Side-chain replacements in a minibinder against a Campylobacterota periplasmic protein

The starting design is a 68-residue helical minibinder that rests its second and third helices against a periplasmic protein from Campylobacterota. All structures and binding outcomes described here come from computed models of the complex, and none is measured.

Target sequence, possibly one domain of the protein: MRVLILLFTLLSFLSSENYTFLVQPYSKEVELEAKIIAEIATASLHGKIKLFIPHMSEMEEKVYSKYFTLSSKCETSNFVFVNKAVEKESLCDNTNRLFFTNNYRKLLSDEKYFGALFWNKSRPNIVFIQKRLEIKAIELPKTFDQFVENF

Starting binder sequence: GAEEVIAVLREAYDEGIIDSVDFSILVDLTRKGHDKSPHFKAILAFAFGKDDSPRAAELLARLQRLVQ

Predicted starting complex, target first:
Amino acid sequence: MRVLILLFTLLSFLSSENYTFLVQPYSKEVELEAKIIAEIATASLHGKIKLFIPHMSEMEEKVYSKYFTLSSKCETSNFVFVNKAVEKESLCDNTNRLFFTNNYRKLLSDEKYFGALFWNKSRPNIVFIQKRLEIKAIELPKTFDQFVENF
Amino acid sequence: GAEEVIAVLREAYDEGIIDSVDFSILVDLTRKGHDKSPHFKAILAFAFGKDDSPRAAELLARLQRLVQ
Repeated sequence: MRVLILLFTLLSFLSSENYTFLVQPYSKEVELEAKIIAEIATASLHGKIKLFIPHMSEMEEKVYSKYFTLSSKCETSNFVFVNKAVEKESLCDNTNRLFFTNNYRKLLSDEKYFGALFWNKSRPNIVFIQKRLEIKAIELPKTFDQFVENF
Repeated sequence: GAEEVIAVLREAYDEGIIDSVDFSILVDLTRKGHDKSPHFKAILAFAFGKDDSPRAAELLARLQRLVQ
């Protein structure tokens, strides 16, 4: 009797932790973010896109795999997305790949990032740095001109 | 002008409304003449939106008038 009660208590505890993961607005905002980043990557590269996400969560894997071929290593990717939750990275070089983030602080402090997306509540803001687009020889469609800054 | 924007940003930083990273970014962009850019205004709103106090709203409103 008491062993069964302890097991039910442990199962409830585990269920509570799983519920905590489900509380995040995981499918809606992350889905829209993945769609926007996929459109950006398609506009920025020619050919097949191989996306690397450092410290990729299970939620990111489920959502981003719908739009991208995921690379397990930075070195075999041509497009890298660094999530704002990731504080410090040792990443591969940026010679043959593009770096994008959803953290405007990384964009403005680190020259390897050519662009970023960031949310003001429900509104996405997209920023590309003109000089970094030029360095990478990225030619975006004219419909992206409104997102380009000389920061 | 830029001096007025920086003065208000300094008030916000000194009062702990924005952190040192956002203060440094916003001052740098202002000195480079980017304080009227739509993306500057978006970063400004984001940086101040972390604090929901009436004082944060007051300083943000002053900045928004300056960068119109």

Residues numbered above 100 belong to the target, and all replacements are in the binder. Binder D19 and D22 form salt bridges with target R105, while V21 and I25 of helix 2 lie against the same arginine. Helix 3 places A42, I43 and F46 on an aromatic surface around target Y104 and F118. Binder L29, H34, S37 and H39 meet the target loop running from E149 to F151. Each step is compared with the baseline, the best design up to that point.

Step 1 combines I43->R and K50->N in helix 3. I43 touches target Y104 and F118, and K50 sits near the similarly charged R105. With this pair, predicted affinity falls sharply. The binder can no longer be placed reliably. Burying a charge among aromatic rings probably costs more than any relief of repulsion returns, although the two replacements are not separated.

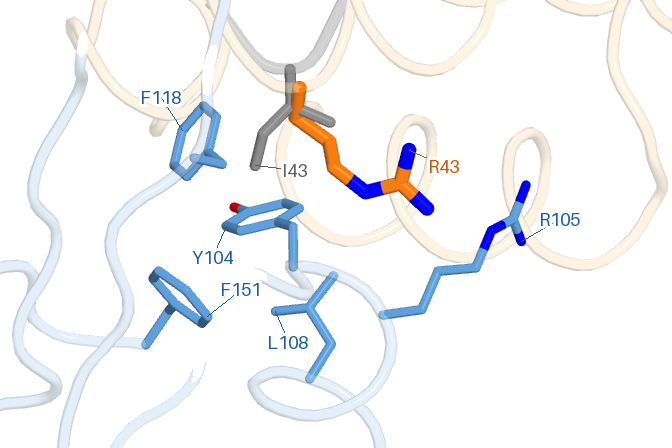
I43->R beside target Y104, R105, L108, F118 and F151, with the old side chain gray, the new one orange and target residues blue. Here and below, any dashes link polar atoms that lie close in one sampled model; only those that persist from model to model count as bonds in the text.

Step 2 makes A47->Y in helix 3, where the alanine just grazes target Y104. The prediction classes this replacement as strongly affinity-reducing. No dependable bound arrangement emerges, which suggests that a tyrosine ring does not fit here.

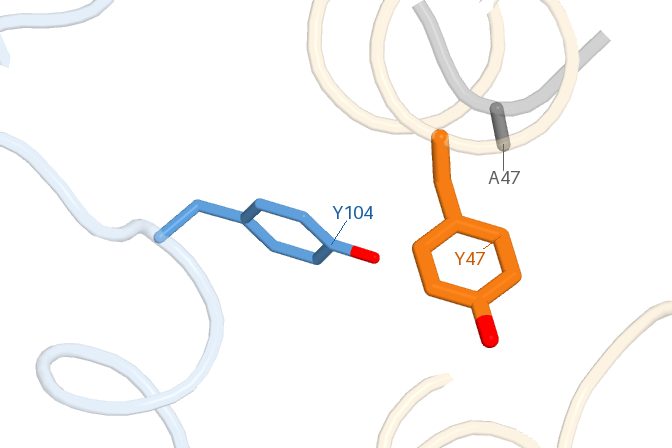
A47->Y beside target Y104.

Step 3 makes D22->L in helix 2. The aspartate hydrogen-bonds to target Y104 and pairs with R105. As a result of the replacement, much predicted affinity is lost. The binding geometry becomes uncertain, plausibly because leucine, though similar in size, can make neither polar interaction.

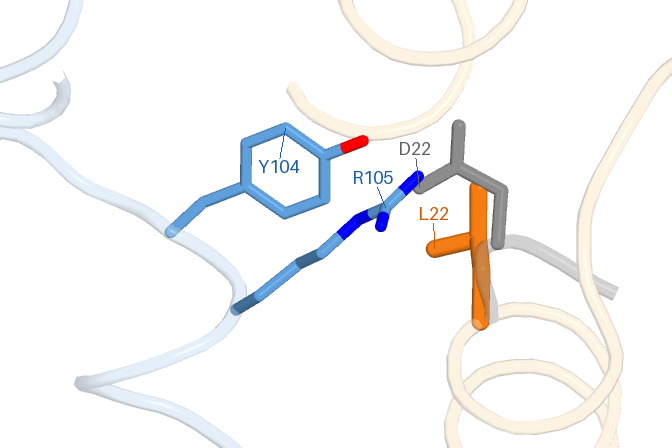
D22->L beside target Y104 and R105.

Step 4 combines L29->A, I43->F and F46->A. L29 touches target F151, I43 touches Y104 and F118, and F46 lies against Y104, W119 and N120. Modelled binding under these replacements is improved, and all three enter the baseline. A29 has no persistent contact, but F43 reaches Y104, L107, L108, F118, V127 and F151. A46 meets Y104 and F118 and makes a backbone hydrogen bond to N120. Either wider packing at 43 or less bulk at 46 could account for the gain.

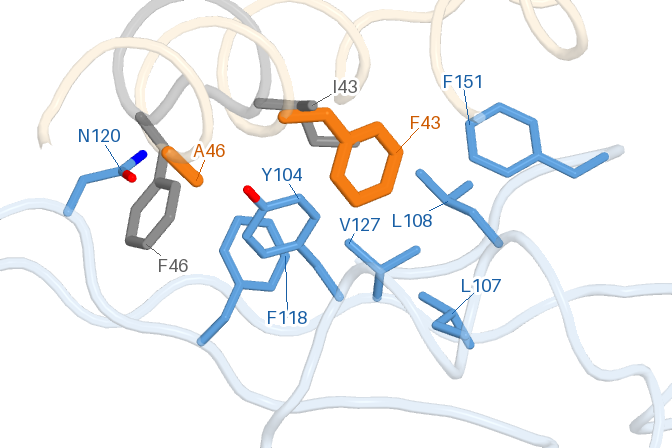
I43->F and F46->A among target Y104, L107, L108, F118, N120, V127 and F151.

For step 5, consider H39->G with the reversion F43->I. H39, early in helix 3, touches target V127 and F147 and hydrogen-bonds to E149, while F43 has the broad contacts just described. Predicted affinity is raised greatly, and both replacements are carried forward. G39 keeps only a backbone hydrogen bond to E149, and I43 touches only Y104 and F118. Binder A42 and A46 lose their backbone bonds to N120, but K50 gains a hydrogen bond to Y104 and D52 a salt bridge to K121. Smaller side chains may let the helix settle better, though neither replacement can be credited alone.

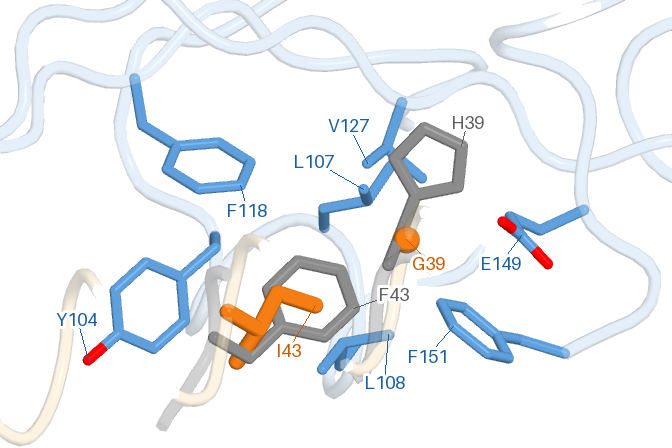
F43->I and H39->G among target Y104, L107, L108, F118, V127, E149 and F151.

Step 6 combines F40->Y, I43->V and A47->I in helix 3. F40 and A47 lightly brush target F151 and Y104, respectively, and I43 rests on Y104 and F118. This variant loses predicted affinity. Y40 and I47 now make fuller contact and V43 adds L108, while binder I25 loses L108. The contacts do not clearly explain the decline.

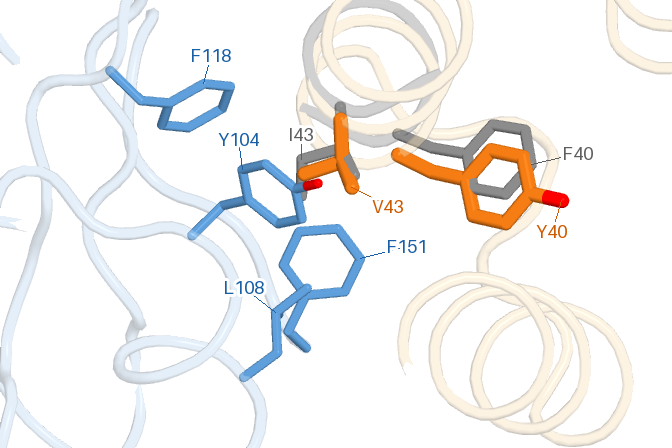
I43->V and F40->Y beside target Y104, L108, F118 and F151.

Step 7 pairs D22->E with A42->T. D22 engages target Y104 and R105, and A42 faces the strand residues F118 and N125. With this pair, computed affinity falls steeply. Both new residues keep those partners, but the I25 contact with R105, the K50 bond to Y104 and the D52 bridge to K121 disappear. A longer acid or a branched residue against the strands may shift the binder.

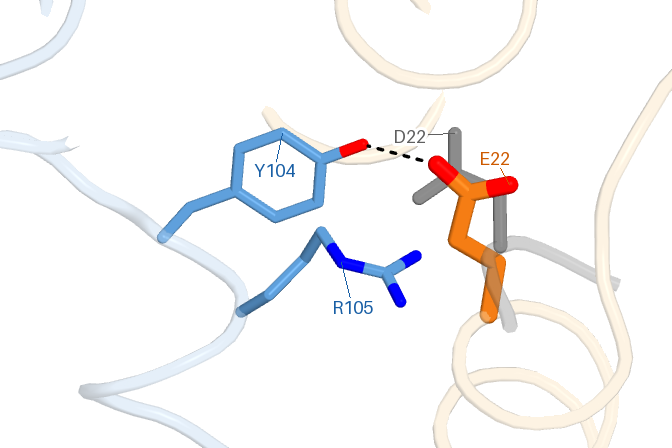
D22->E beside target Y104 and R105.

Step 8 makes S24->K at a helix 2 position with no lasting target contact. The prediction is affinity-neutral, and the baseline stays. Lysine also finds no partner, which probably explains why its charge matters little.

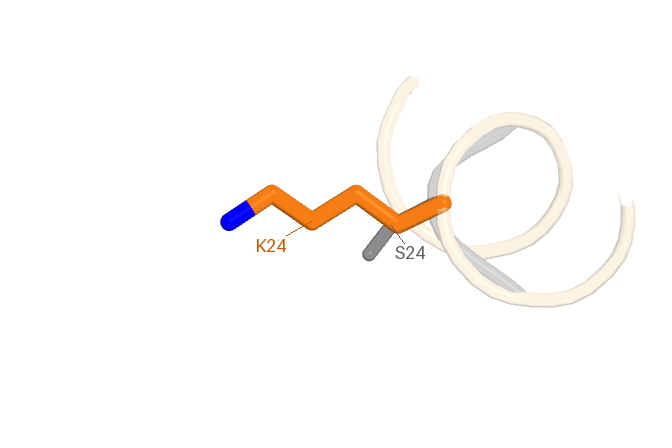
S24->K, with no target residue near enough to be drawn.

Step 9 pairs V21->D with A46->M. V21 lies against target R105, and A46 against Y104 and F118. As a result of the pair, a large amount of predicted affinity is lost. D21 adds a salt bridge to R105 and M46 extends to W119 and N120, but binder D52 parts from K121. Crowding at 46 or the cost of partly burying another acid may outweigh the added contacts.

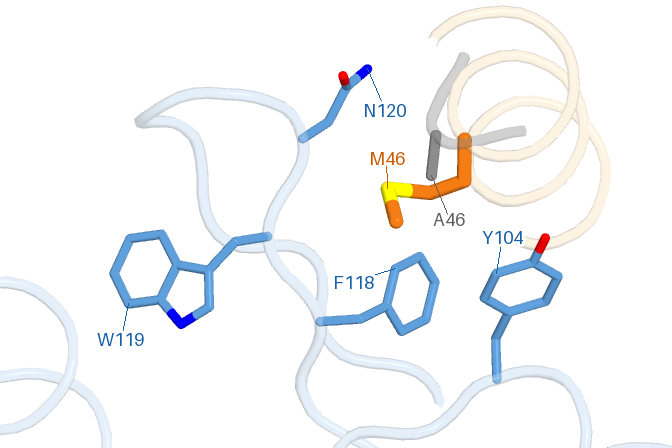
A46->M beside target Y104, F118, W119 and N120.

Step 10 makes A42->I alone, where the alanine meets target F118 and N125. Modelled binding is severely impaired. Isoleucine touches the same residues and binder I43 gains F151, so the contacts reveal no obvious defect. The likely inference is that the space against the strands suits a methyl group better than a branched side chain.

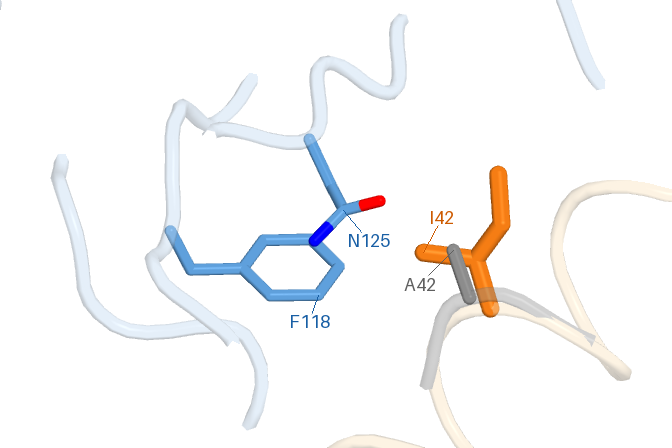
A42->I beside target F118 and N125.

For step 11, consider A29->L, which restores the starting residue where alanine makes no persistent contact. Relative to the baseline, predicted affinity is raised, and L29 is retained. Leucine again lies against target F151, and binder H34 regains N150. Covering the aromatic ring with a hydrophobic side chain probably steadies this edge of the interface.

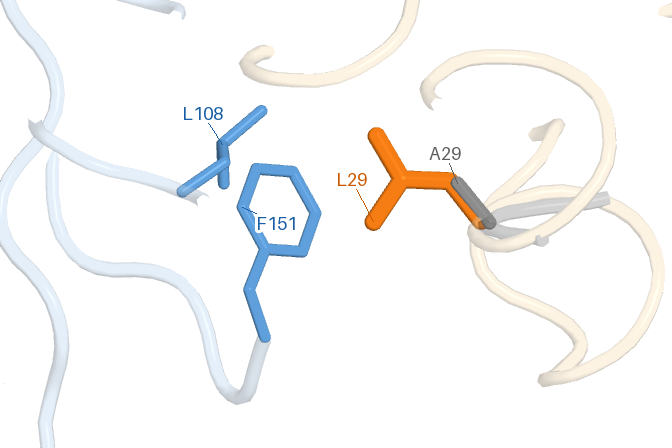
A29->L beside target L108 and F151.

Step 12 pairs P38->N with A46->G in helix 3. P38 skims target Q146 and E149, and A46 now rests on F118. The variant keeps about the same predicted affinity and is not adopted. N38 hydrogen-bonds to the Q146 backbone and makes a backbone bond to E149. G46 only brushes Y104 and N120, while binder I43 loses F118 and K50 loses its bond to Y104. The gains and losses may cancel.

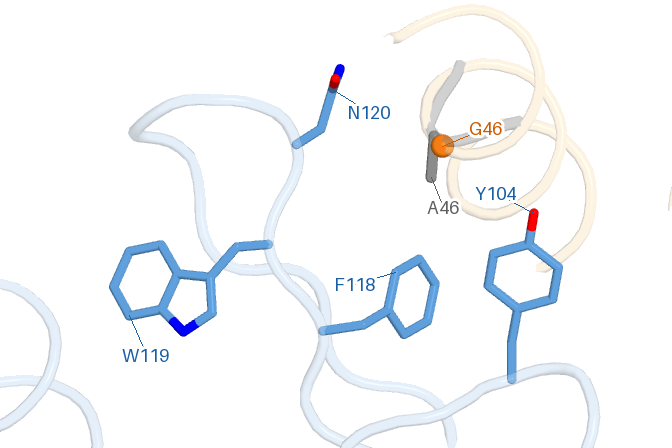
A46->G beside target Y104, F118, W119 and N120.

Step 13 pairs D22->Q with L29->E, changing the partner of target Y104 and R105 and the leucine on F151. With these replacements, expected affinity falls far. Q22 keeps the Y104 hydrogen bond but has no salt bridge, and E29 still touches F151. Binder V21 loses R105, and the hydrogen bonds from G49 to K121 and K50 to Y104 lapse. Removing charge beside an arginine and adding it beside a nonpolar ring could both contribute.

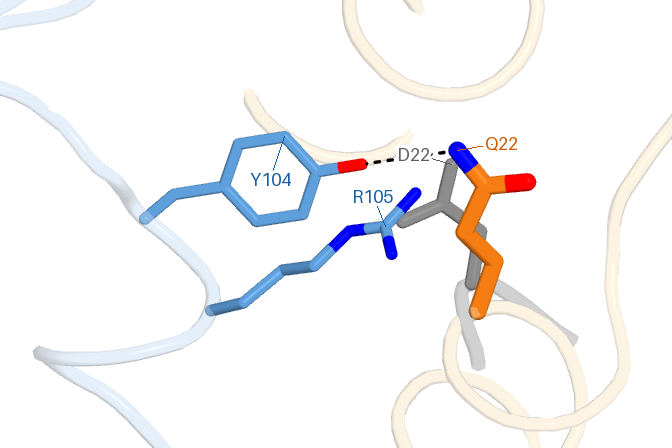
D22->Q beside target Y104 and R105.

Step 14 pairs A46->Q with A47->I, at alanines that touch target F118 and graze Y104, respectively. The pair is computed to be affinity-neutral and is not kept. Q46 retains F118, and both new residues close around Y104, as do binder I25 and K50. This packing may offset the loss of the I43 contact with F118 and of both links to K121.

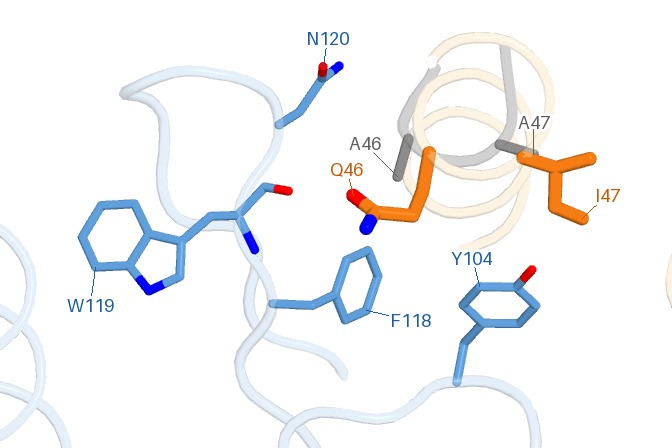
A46->Q and A47->I beside target Y104, F118, W119 and N120.

Step 15 combines D19->N, D22->I and I25->Y. All three original residues contact target R105, with D22 also engaging Y104 and I25 touching L108. As a result, predicted affinity is lost by a wide margin. N19 has no stable partner, I22 lies against Y104 and R105 without polar bonds, and Y25 meets L108 and S109. Losing both salt bridges to R105 is a plausible cause, although the bulky tyrosine may share the blame.

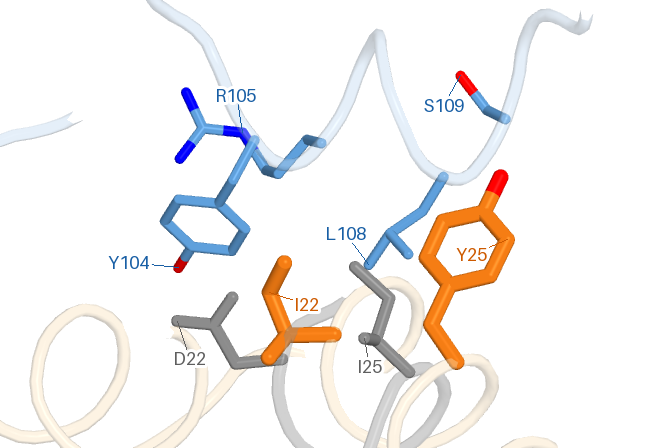
D22->I and I25->Y beside target Y104, R105, L108 and S109.

Step 16 makes A57->R in helix 4, where alanine has no regular contact with the target. Predicted binding is preserved, and the baseline is unchanged. Arginine likewise stays out of the interface. The bond from binder K50 to Y104 disappears, suggesting that it contributes little.

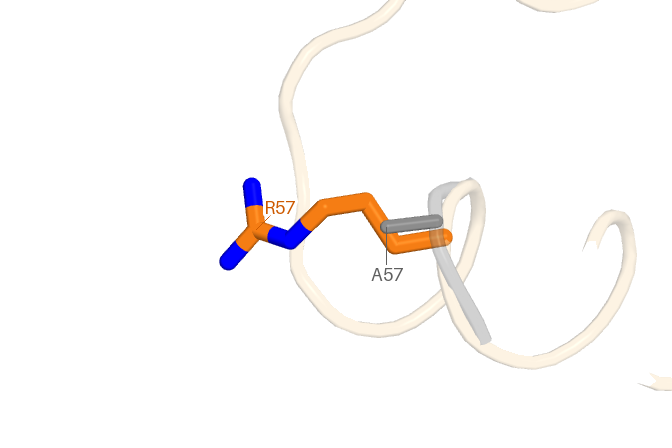
A57->R, with no target residue near enough to be drawn.

For step 17, consider A46->L, at the alanine facing target F118. Relative to the baseline, computed affinity is lowered. Leucine adds Y104, while binder G49 and D52 lose their links to K121. Those links also vanish in step 14 without a net penalty, so they cannot be the whole explanation. Branched leucine may fit less easily than glutamine, or I47 may compensate in that variant.

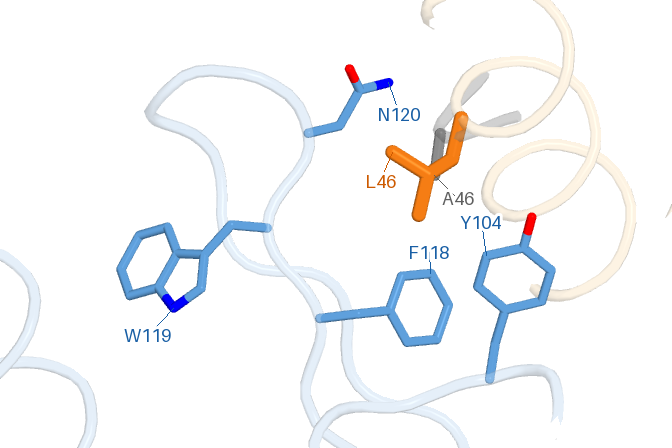
A46->L beside target Y104, F118, W119 and N120.

Step 18 pairs D22->Y with A42->H, replacing the acid at target Y104 and R105 and the alanine at F118 and N125. This variant is predicted to lose affinity heavily. It yields no trustworthy complex, in keeping with the earlier penalties for removing the charge at 22 and adding bulk at 42.

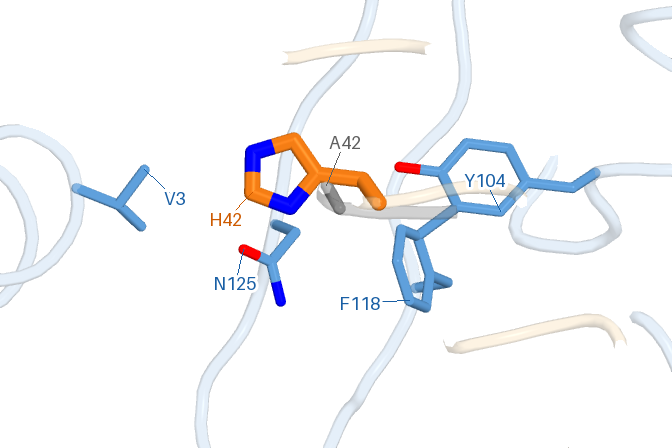
A42->H beside target Y104, F118 and N125.

Step 19 pairs V5->I in helix 1 with F40->Y. V5 has no lasting target contact, and F40 only skims E149 and F151. With this pair, predicted affinity stays about where it was, and neither replacement is kept. Both positions remain peripheral, which probably explains the tolerance. Together with step 14, this casts suspicion on I43->V in step 6, although no variant isolates it.

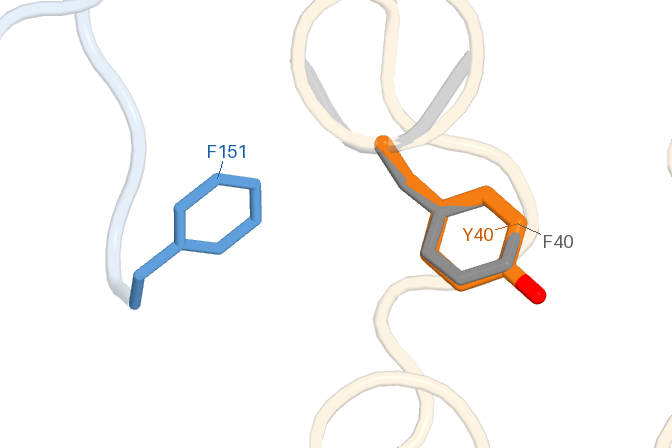
F40->Y beside target F151.

The best design overall is the baseline set in step 11: GAEEVIAVLREAYDEGIIDSVDFSILVDLTRKGHDKSPGFKAILAAAFGKDDSPRAAELLARLQRLVQ

It differs from the start only by H39->G and F46->A, since L29 and I43 have both returned. Its interface is modelled with confidence, and its predicted binding is far better than that of the start.

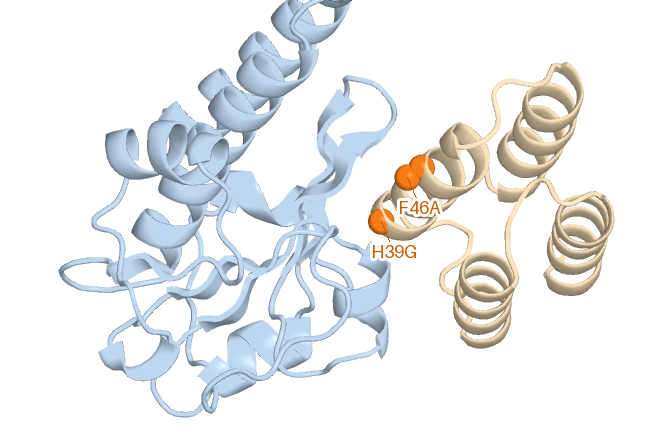
The whole final complex, with the target pale blue, the binder pale orange and the changed residues, H39->G and F46->A, as orange spheres.

The predictions favor a binder that meets target R105 with acids at 19 and 22, especially an aspartate at 22 that also hydrogen-bonds to Y104. Every variant lacking that aspartate fares far worse, though only leucine is tested alone. They also favor aliphatic side chains for packing, with V21 and I25 around R105, L29 on F151, and I43 on Y104 and F118. Along helix 3, the preferred combination is small, with G39 at E149 and A42 and A46 against the target strands, while G49 and D52 reach K121.

The changes predicted to be worth avoiding are enlargement at 42, tyrosine at 47, leucine at 46 and loss of the acid at 22. Charge at 21, 29 or 43 and methionine at 46 are also suspect, but appear only alongside other replacements. Glycine and glutamine at 46 are tolerated in the pairs tried, and the replacements at 5, 24, 40 and 57 offer no predicted gain.